A tryptophan, set in a loop beside a histidine, is the landmark of this site on a DUF779 domain-containing protein from Nocardia. Nearby, a helix presents an isoleucine among charged side chains. The binder is a helical miniprotein of 79 residues. Every structure and effect described here is computed rather than measured.

Target sequence: MAYRSDRVAVTDRARNALRELIEQHGPILLYLPDLDRDEPAPDWLPIRDFRAGEGDTLFGRLAWHTELWMSAQAHKHFERDHLTVDVPADTGPPAGGGEPAADTAVFLLRTRRLSAAEAAASETRKRSRG

Starting binder: SRRERRERIIRELLELIPEYRRKGDPDAAAAPERLERMLRDPGLSDSDLIRIILDLEDVMEEHGEEEAMDEVYDLLLAQ

This is the structural model for those sequences.
Amino acid sequence: MAYRSDRVAVTDRARNALRELIEQHGPILLYLPDLDRDEPAPDWLPIRDFRAGEGDTLFGRLAWHTELWMSAQAHKHFERDHLTVDVPADTGPPAGGGEPAADTAVFLLRTRRLSAAEAAASETRKRSRG
Amino acid sequence: SRRERRERIIRELLELIPEYRRKGDPDAAAAPERLERMLRDPGLSDSDLIRIILDLEDVMEEHGEEEAMDEVYDLLLAQ
Repeated sequence: MAYRSDRVAVTDRARNALRELIEQHGPILLYLPDLDRDEPAPDWLPIRDFRAGEGDTLFGRLAWHTELWMSAQAHKHFERDHLTVDVPADTGPPAGGGEPAADTAVFLLRTRRLSAAEAAASETRKRSRG
Repeated sequence: SRRERRERIIRELLELIPEYRRKGDPDAAAAPERLERMLRDPGLSDSDLIRIILDLEDVMEEHGEEEAMDEVYDLLLAQ
């Protein structure tokens, strides 16, 4: 996997979930809204439905060139963090336990603090956005 | 237009495939020729084009060449 690099990574499960969504819905992105709950979790949406608001920021790129965007408030909160996008382990009832739904993907967010080396690399990446 | 962007995407993908054949993935050797045939097929659907893009992205990321797909991605986002 080559998706880990600077600020974001994706687990193999989430990588597969992203591919399934893209095959069904076309190109998508993930959006992390303002953090007002304890469990931050990105939403997904087709790129054609996304209209970046003032302060919305591209945080990084995941598998399949899928972008992770977030609000200004979320971006500031995670300014010094590395984010990993995951999906729940399939350990309970089968997915779609009632009805089969195309929107059964649920993304999770794991966070950790950047190391000093990672923080330095992130500063260089930000300046290369010419 | 959307048609012109689709044609540019196909053209860029066709230029990228020989590069990945040279990177020497034995499992991908048959896939590159099949992908070229699909890309040249006038009946290629948008869904099939998406699947080809994803397949090539997978190979390119494995070889550290995901940046080659940036222009394809930019064209897809131009909506």

At the start, the binder's third helix lays L54 against the tryptophan, target W64, while its acidic residues meet target R15, R19 and H65. The fourth helix reaches target P27, I47, R61 and H65. Each candidate alters the best binder so far, called the parent.

Candidate 1 changes L to A at position 54 and L to F at position 77, and the predicted interaction is greatly weakened. In the parent, L54 rests on target R19, I22 and W64, and L77 on target I47. Alanine would leave much of that first patch uncovered, but the candidate has no reliable pose to confirm this.

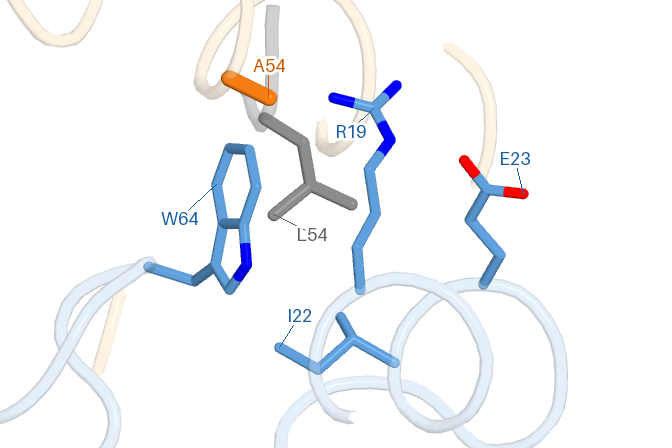
L to A at position 54 is overlaid on the parent's pose, with the old side chain gray, the new one orange, and target R19, I22, E23 and W64 blue. Throughout, dashed lines are the polar contacts of just the one model drawn; the text follows the consensus of the predictions, so the two can differ.

With D to R at position 55 and E to K at position 57, candidate 2 is expected to fall far below the parent. Binder D55 forms a salt bridge with target R19, while E57 lies against W64 and hydrogen-bonds to H65. No dependable placement emerges, plausibly because both charges turn positive beside an arginine-rich surface.

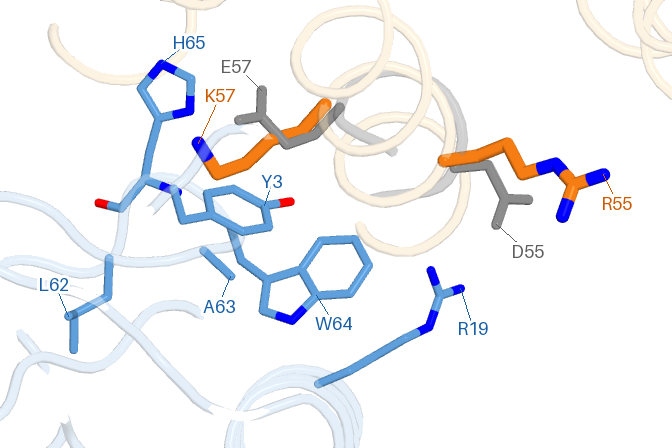
D to R at position 55 and E to K at position 57 are overlaid on the parent's pose near target R19, W64 and H65.

Once candidate 3 introduces E to D at position 66 and Y to E at position 73, it becomes a weaker binder in prediction. The backbone hydrogen bond between binder position 66 and target H65 disappears, although the new E73 bonds to that histidine. Binder D70 also loses target R61 and H65, and L77 leaves I47, which apparently outweighs new packing on target I22 and E23.

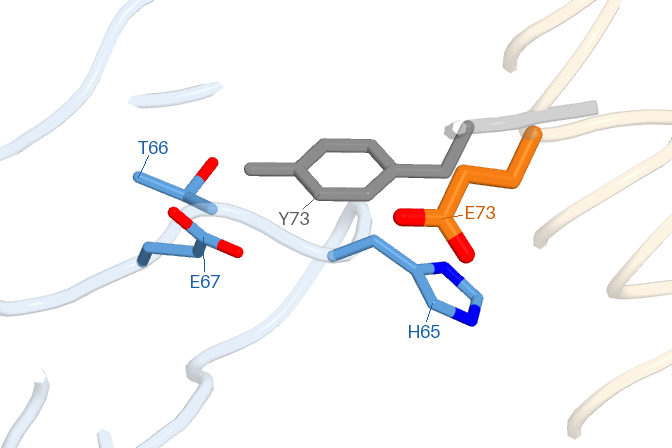
Y to E at position 73 appears with target H65, T66 and E67.

In candidate 4, D to S at position 58 and L to F at position 76 leave the binder predicted to hold more tightly. Serine stays against target W64 but gives up the salt bridge to R15. The larger F76 spans target I22 as well as P27, and binder R51 pairs with target E23, though D70 loses its polar links. Broader nonpolar contact may pay for these losses. Both changes pass into the new parent.

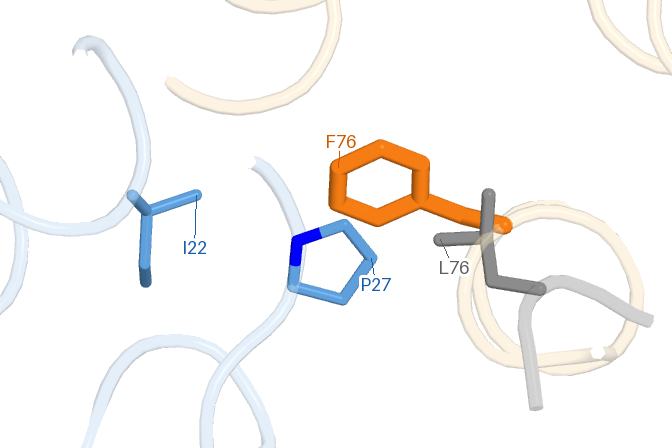
L to F at position 76 appears with target I22 and P27.

Under L to K at position 54 and E to L at position 57, candidate 5's modelled interaction is strongly disfavoured. No pose can be trusted, but the changes would put a charge against target I22 and W64 and remove the group that hydrogen-bonds to H65.

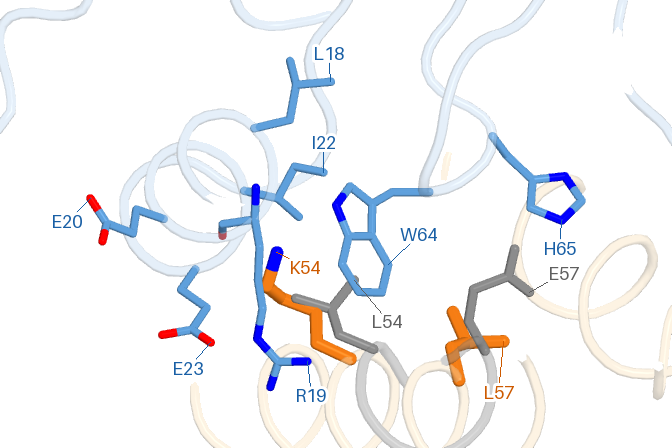
L to K at position 54 and E to L at position 57 are overlaid on the parent's pose near target R19, I22, W64 and H65.

Candidate 6 pairs L to Y at position 54 with E to L at position 66. The verdict is a large predicted loss. The parent's E66 only grazes target A2 and H65, so suspicion falls on fitting a bulky phenol among target R19, I22 and W64. The candidate's geometry remains uncertain.

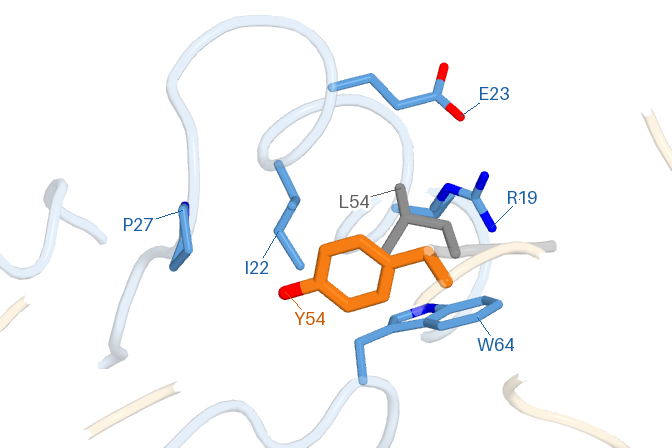
L to Y at position 54 appears with target R19, I22, E23, P27 and W64.

In candidate 7, with D to Q at position 55 and M to T at position 69, the computed interaction is weakened. Neutral glutamine merely brushes target R19, where aspartate makes a salt bridge, and binder E57 loses its hydrogen bond to target H65. Position 69 hardly meets H65 in either form, so the lost polar contacts seem the likelier cause.

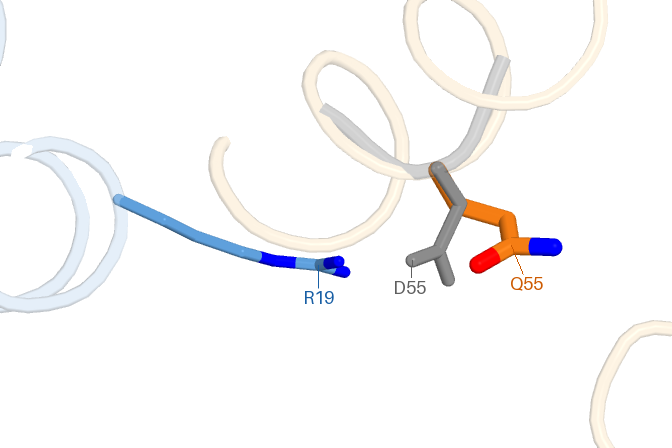
D to Q at position 55 appears with target R19.

Carrying L to I at position 54 and S to P at position 58, candidate 8 is predicted to underperform the parent badly. Both original residues touch target W64, and their replacements yield no settled pose. Proline tends to break helices and isoleucine branches close to the backbone, so either could disturb the third helix's fit.

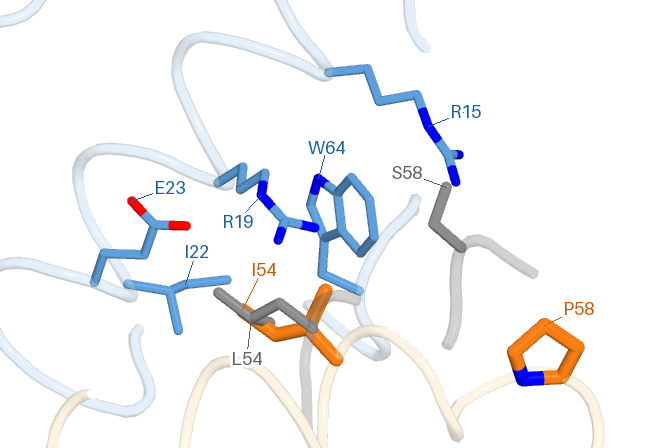
L to I at position 54 and S to P at position 58 appear with target R15, R19, I22 and W64.

Once R to F at position 51 and E to N at position 57 are introduced, candidate 9 becomes a much weaker predicted binder. Phenylalanine cannot replace the salt bridge to target E23, and asparagine may be too short to reach H65. Without a reliable pose, the two effects cannot be weighed.

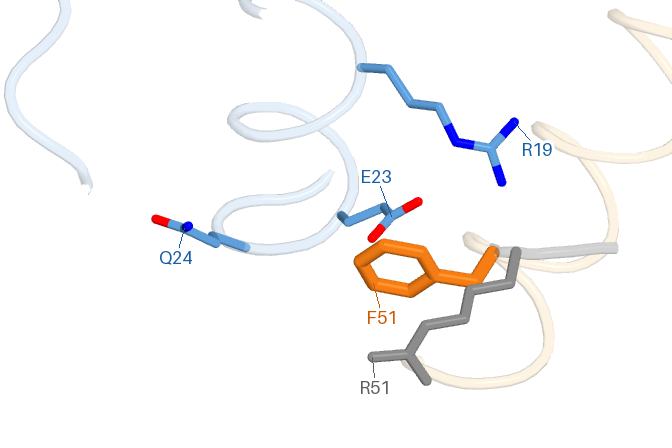
R to F at position 51 is overlaid on the parent's pose near target R19, E23 and Q24.

In candidate 10, L to F at position 54 and D to L at position 55 are expected to leave binding far looser. The ring keeps leucine's partners and adds target E23, but L55 abandons target R19. Binder E57 loses its bond to target H65 and S58 leaves W64, suggesting that the extra bulk displaces neighbours along the helix.

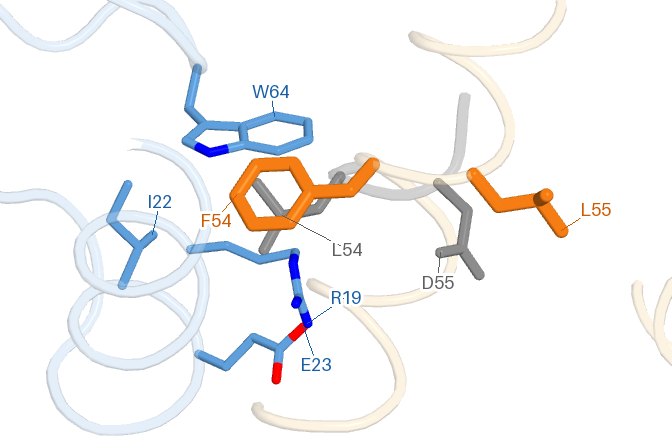
L to F at position 54 and D to L at position 55 appear with target R19, I22, E23 and W64.

Under L to F at position 54 and Q to L at position 79, candidate 11's predicted binding is heavily disfavoured. Binder S58 again parts from target W64, and the terminal residue no longer rests on target I47 and R48. Since D55 is retained here, the case against phenylalanine grows, although the terminal change may contribute.

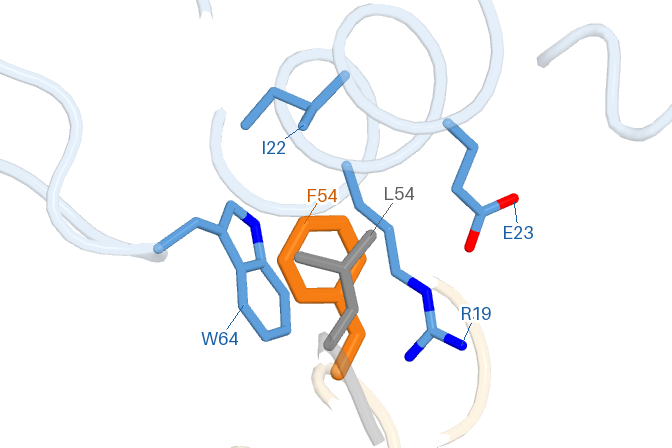
L to F at position 54 appears with target R19, I22, E23 and W64.

Candidate 12 combines L to D at position 54 with S to W at position 58. The computed verdict is a severe loss. No credible pose results, perhaps because a carboxylate is costly to bury against target I22 and W64, while an indole may crowd the space serine occupies beside W64.

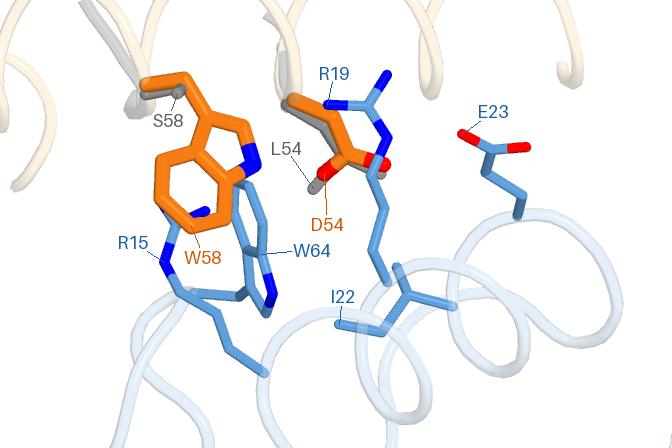
L to D at position 54 and S to W at position 58 are overlaid on the parent's pose near target R15, R19, I22 and W64.

In candidate 13, with G to S at position 64 and Q to D at position 79, the modelled interaction is sharply weakened. Binder position 64 lies in a loop and makes no lasting contact either way, while D79 loses target I47 and R48. The binder shifts, separating its I50 from target I22 and breaking the salt bridge from its R51 to E23. The loop may need glycine's flexibility, but the contacts cannot establish that.

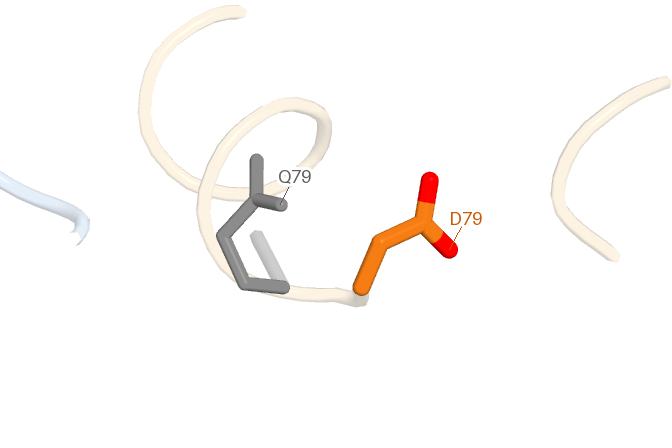
Q to D at position 79 is shown with the parent laid onto the new pose and no target residue near enough to draw.

With E to K at position 61 and M to L at position 69 included, candidate 14 is expected to trail the parent by far. Lysine trades the salt bridge with target R15 for contact with Y3, and L69 settles on target H65. In the shifted pose, binder E57 gives up its bond to H65 and pairs with R15, as though replacing the missing acid.

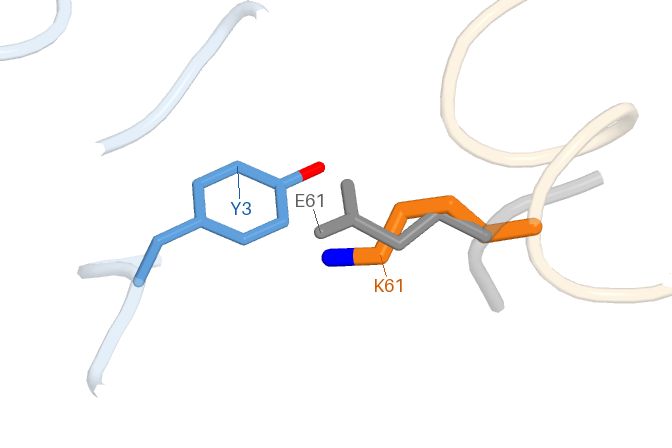
E to K at position 61 appears with target Y3, the parent laid onto the new pose.

Once candidate 15 takes L to Y at position 54 and D to W at position 55, its predicted binding becomes much weaker. Large rings replace both the leucine against target W64 and the acid paired with R19. Crowding and lost charge pairing are plausible causes, though the complex is unresolved.

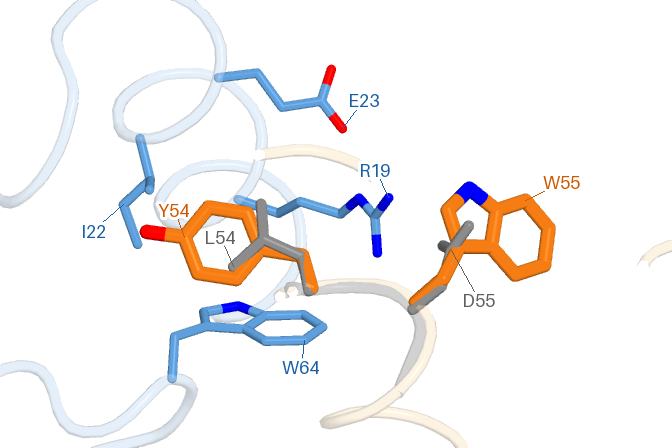
L to Y at position 54 and D to W at position 55 are overlaid on the parent's pose near target R19, I22, E23 and W64.

In candidate 16, F to Y at position 76 and L to K at position 77 leave the binder with a tighter predicted grip. Tyrosine keeps target P27 but loses I22. Lysine preserves packing on target I47 and reaches H65, hydrogen-bonding to its backbone, a role that suits a long hydrocarbon stem with a polar tip. Binder S58 also gains a hydrogen bond to target R15, and E61 one to the backbone of target W64. This candidate becomes the parent.

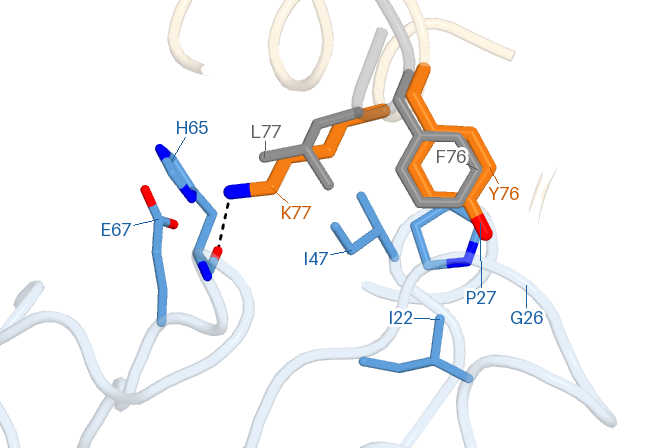
F to Y at position 76 and L to K at position 77 appear with target I22, P27, I47, H65 and E67.

Under S to D at position 58 and Y to F at position 76, candidate 17's computed interaction is favoured. Aspartate turns the hydrogen bond with target R15 into a salt bridge while staying against W64. Phenylalanine, lacking the hydroxyl, covers target I22, G26 and P27. Either change could account for the gain, and both are carried forward.

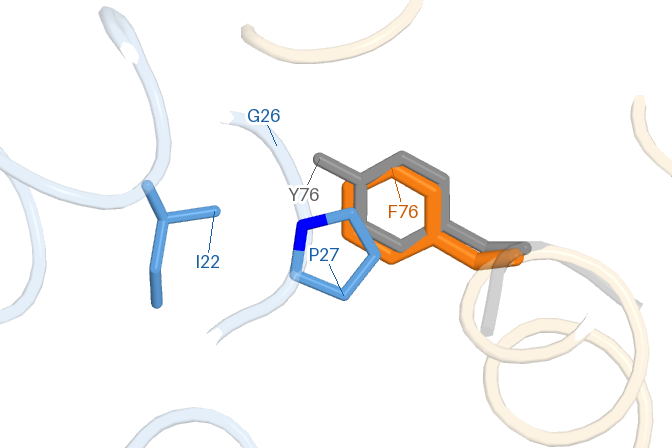
Y to F at position 76 appears with target I22, G26 and P27.

Candidate 18 joins D to T at position 55 with E to L at position 57. The verdict is a predicted loss. Threonine lets go of target R19, and leucine keeps W64 but not H65. Binder D58 picks up R19, perhaps a partial compensation, while E61 loses target R15 and A63.

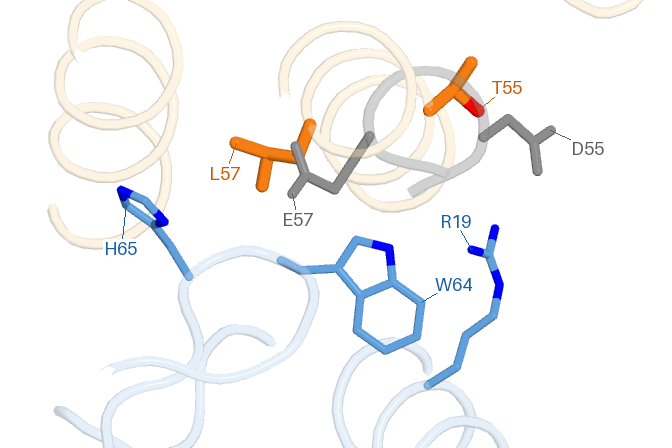
D to T at position 55 and E to L at position 57 appear with target R19, W64 and H65.

The best design overall is candidate 17: SRRERRERIIRELLELIPEYRRKGDPDAAAAPERLERMLRDPGLSDSDLIRIILDLEDVMEEHGEEEAMDEVYDLFKAQ

Its interface is confidently modelled, and its predicted binding is far better than at the start. Because position 58 returns to aspartate, the net changes are just L to F at position 76 and L to K at position 77, which share the credit.

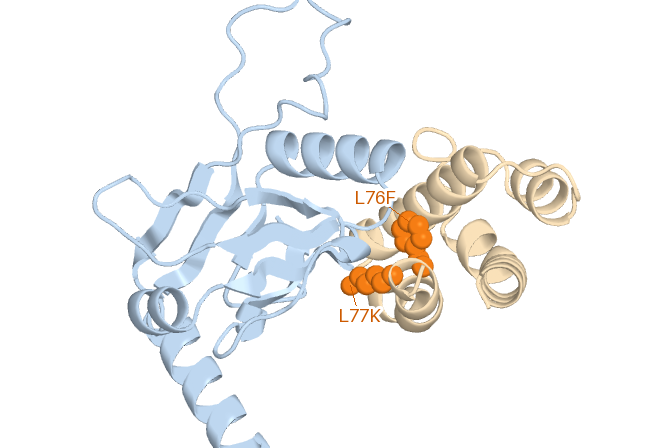
The whole final complex shows the target in pale blue and the binder in pale orange, with side chains that differ from the start as orange spheres.

For this target, the predictions favour a compact nonpolar centre surrounded by matched charges. Binder L54 fits against target R19, I22, E23 and W64, with I50 also on I22 and Y73 on W64 and H65. Around them, binder D55 pairs with target R19, D58 and E61 with R15, and R51 with E23, while E57 hydrogen-bonds to H65. On the fourth helix, E66 and D70 meet target R4 and R61. Position 76 favours a nonpolar ring over target I22, G26 and P27, and position 77 a long, positive side chain that crosses target I47 to reach E67 and the H65 backbone.

The predictions discourage smaller, aromatic, beta-branched or charged replacements for L54, removal of the acids at positions 55, 57 and 61, and proline within the third helix. Each of these cautions rests on paired changes, and those at positions 54, 55 and 57 have the most repeated support.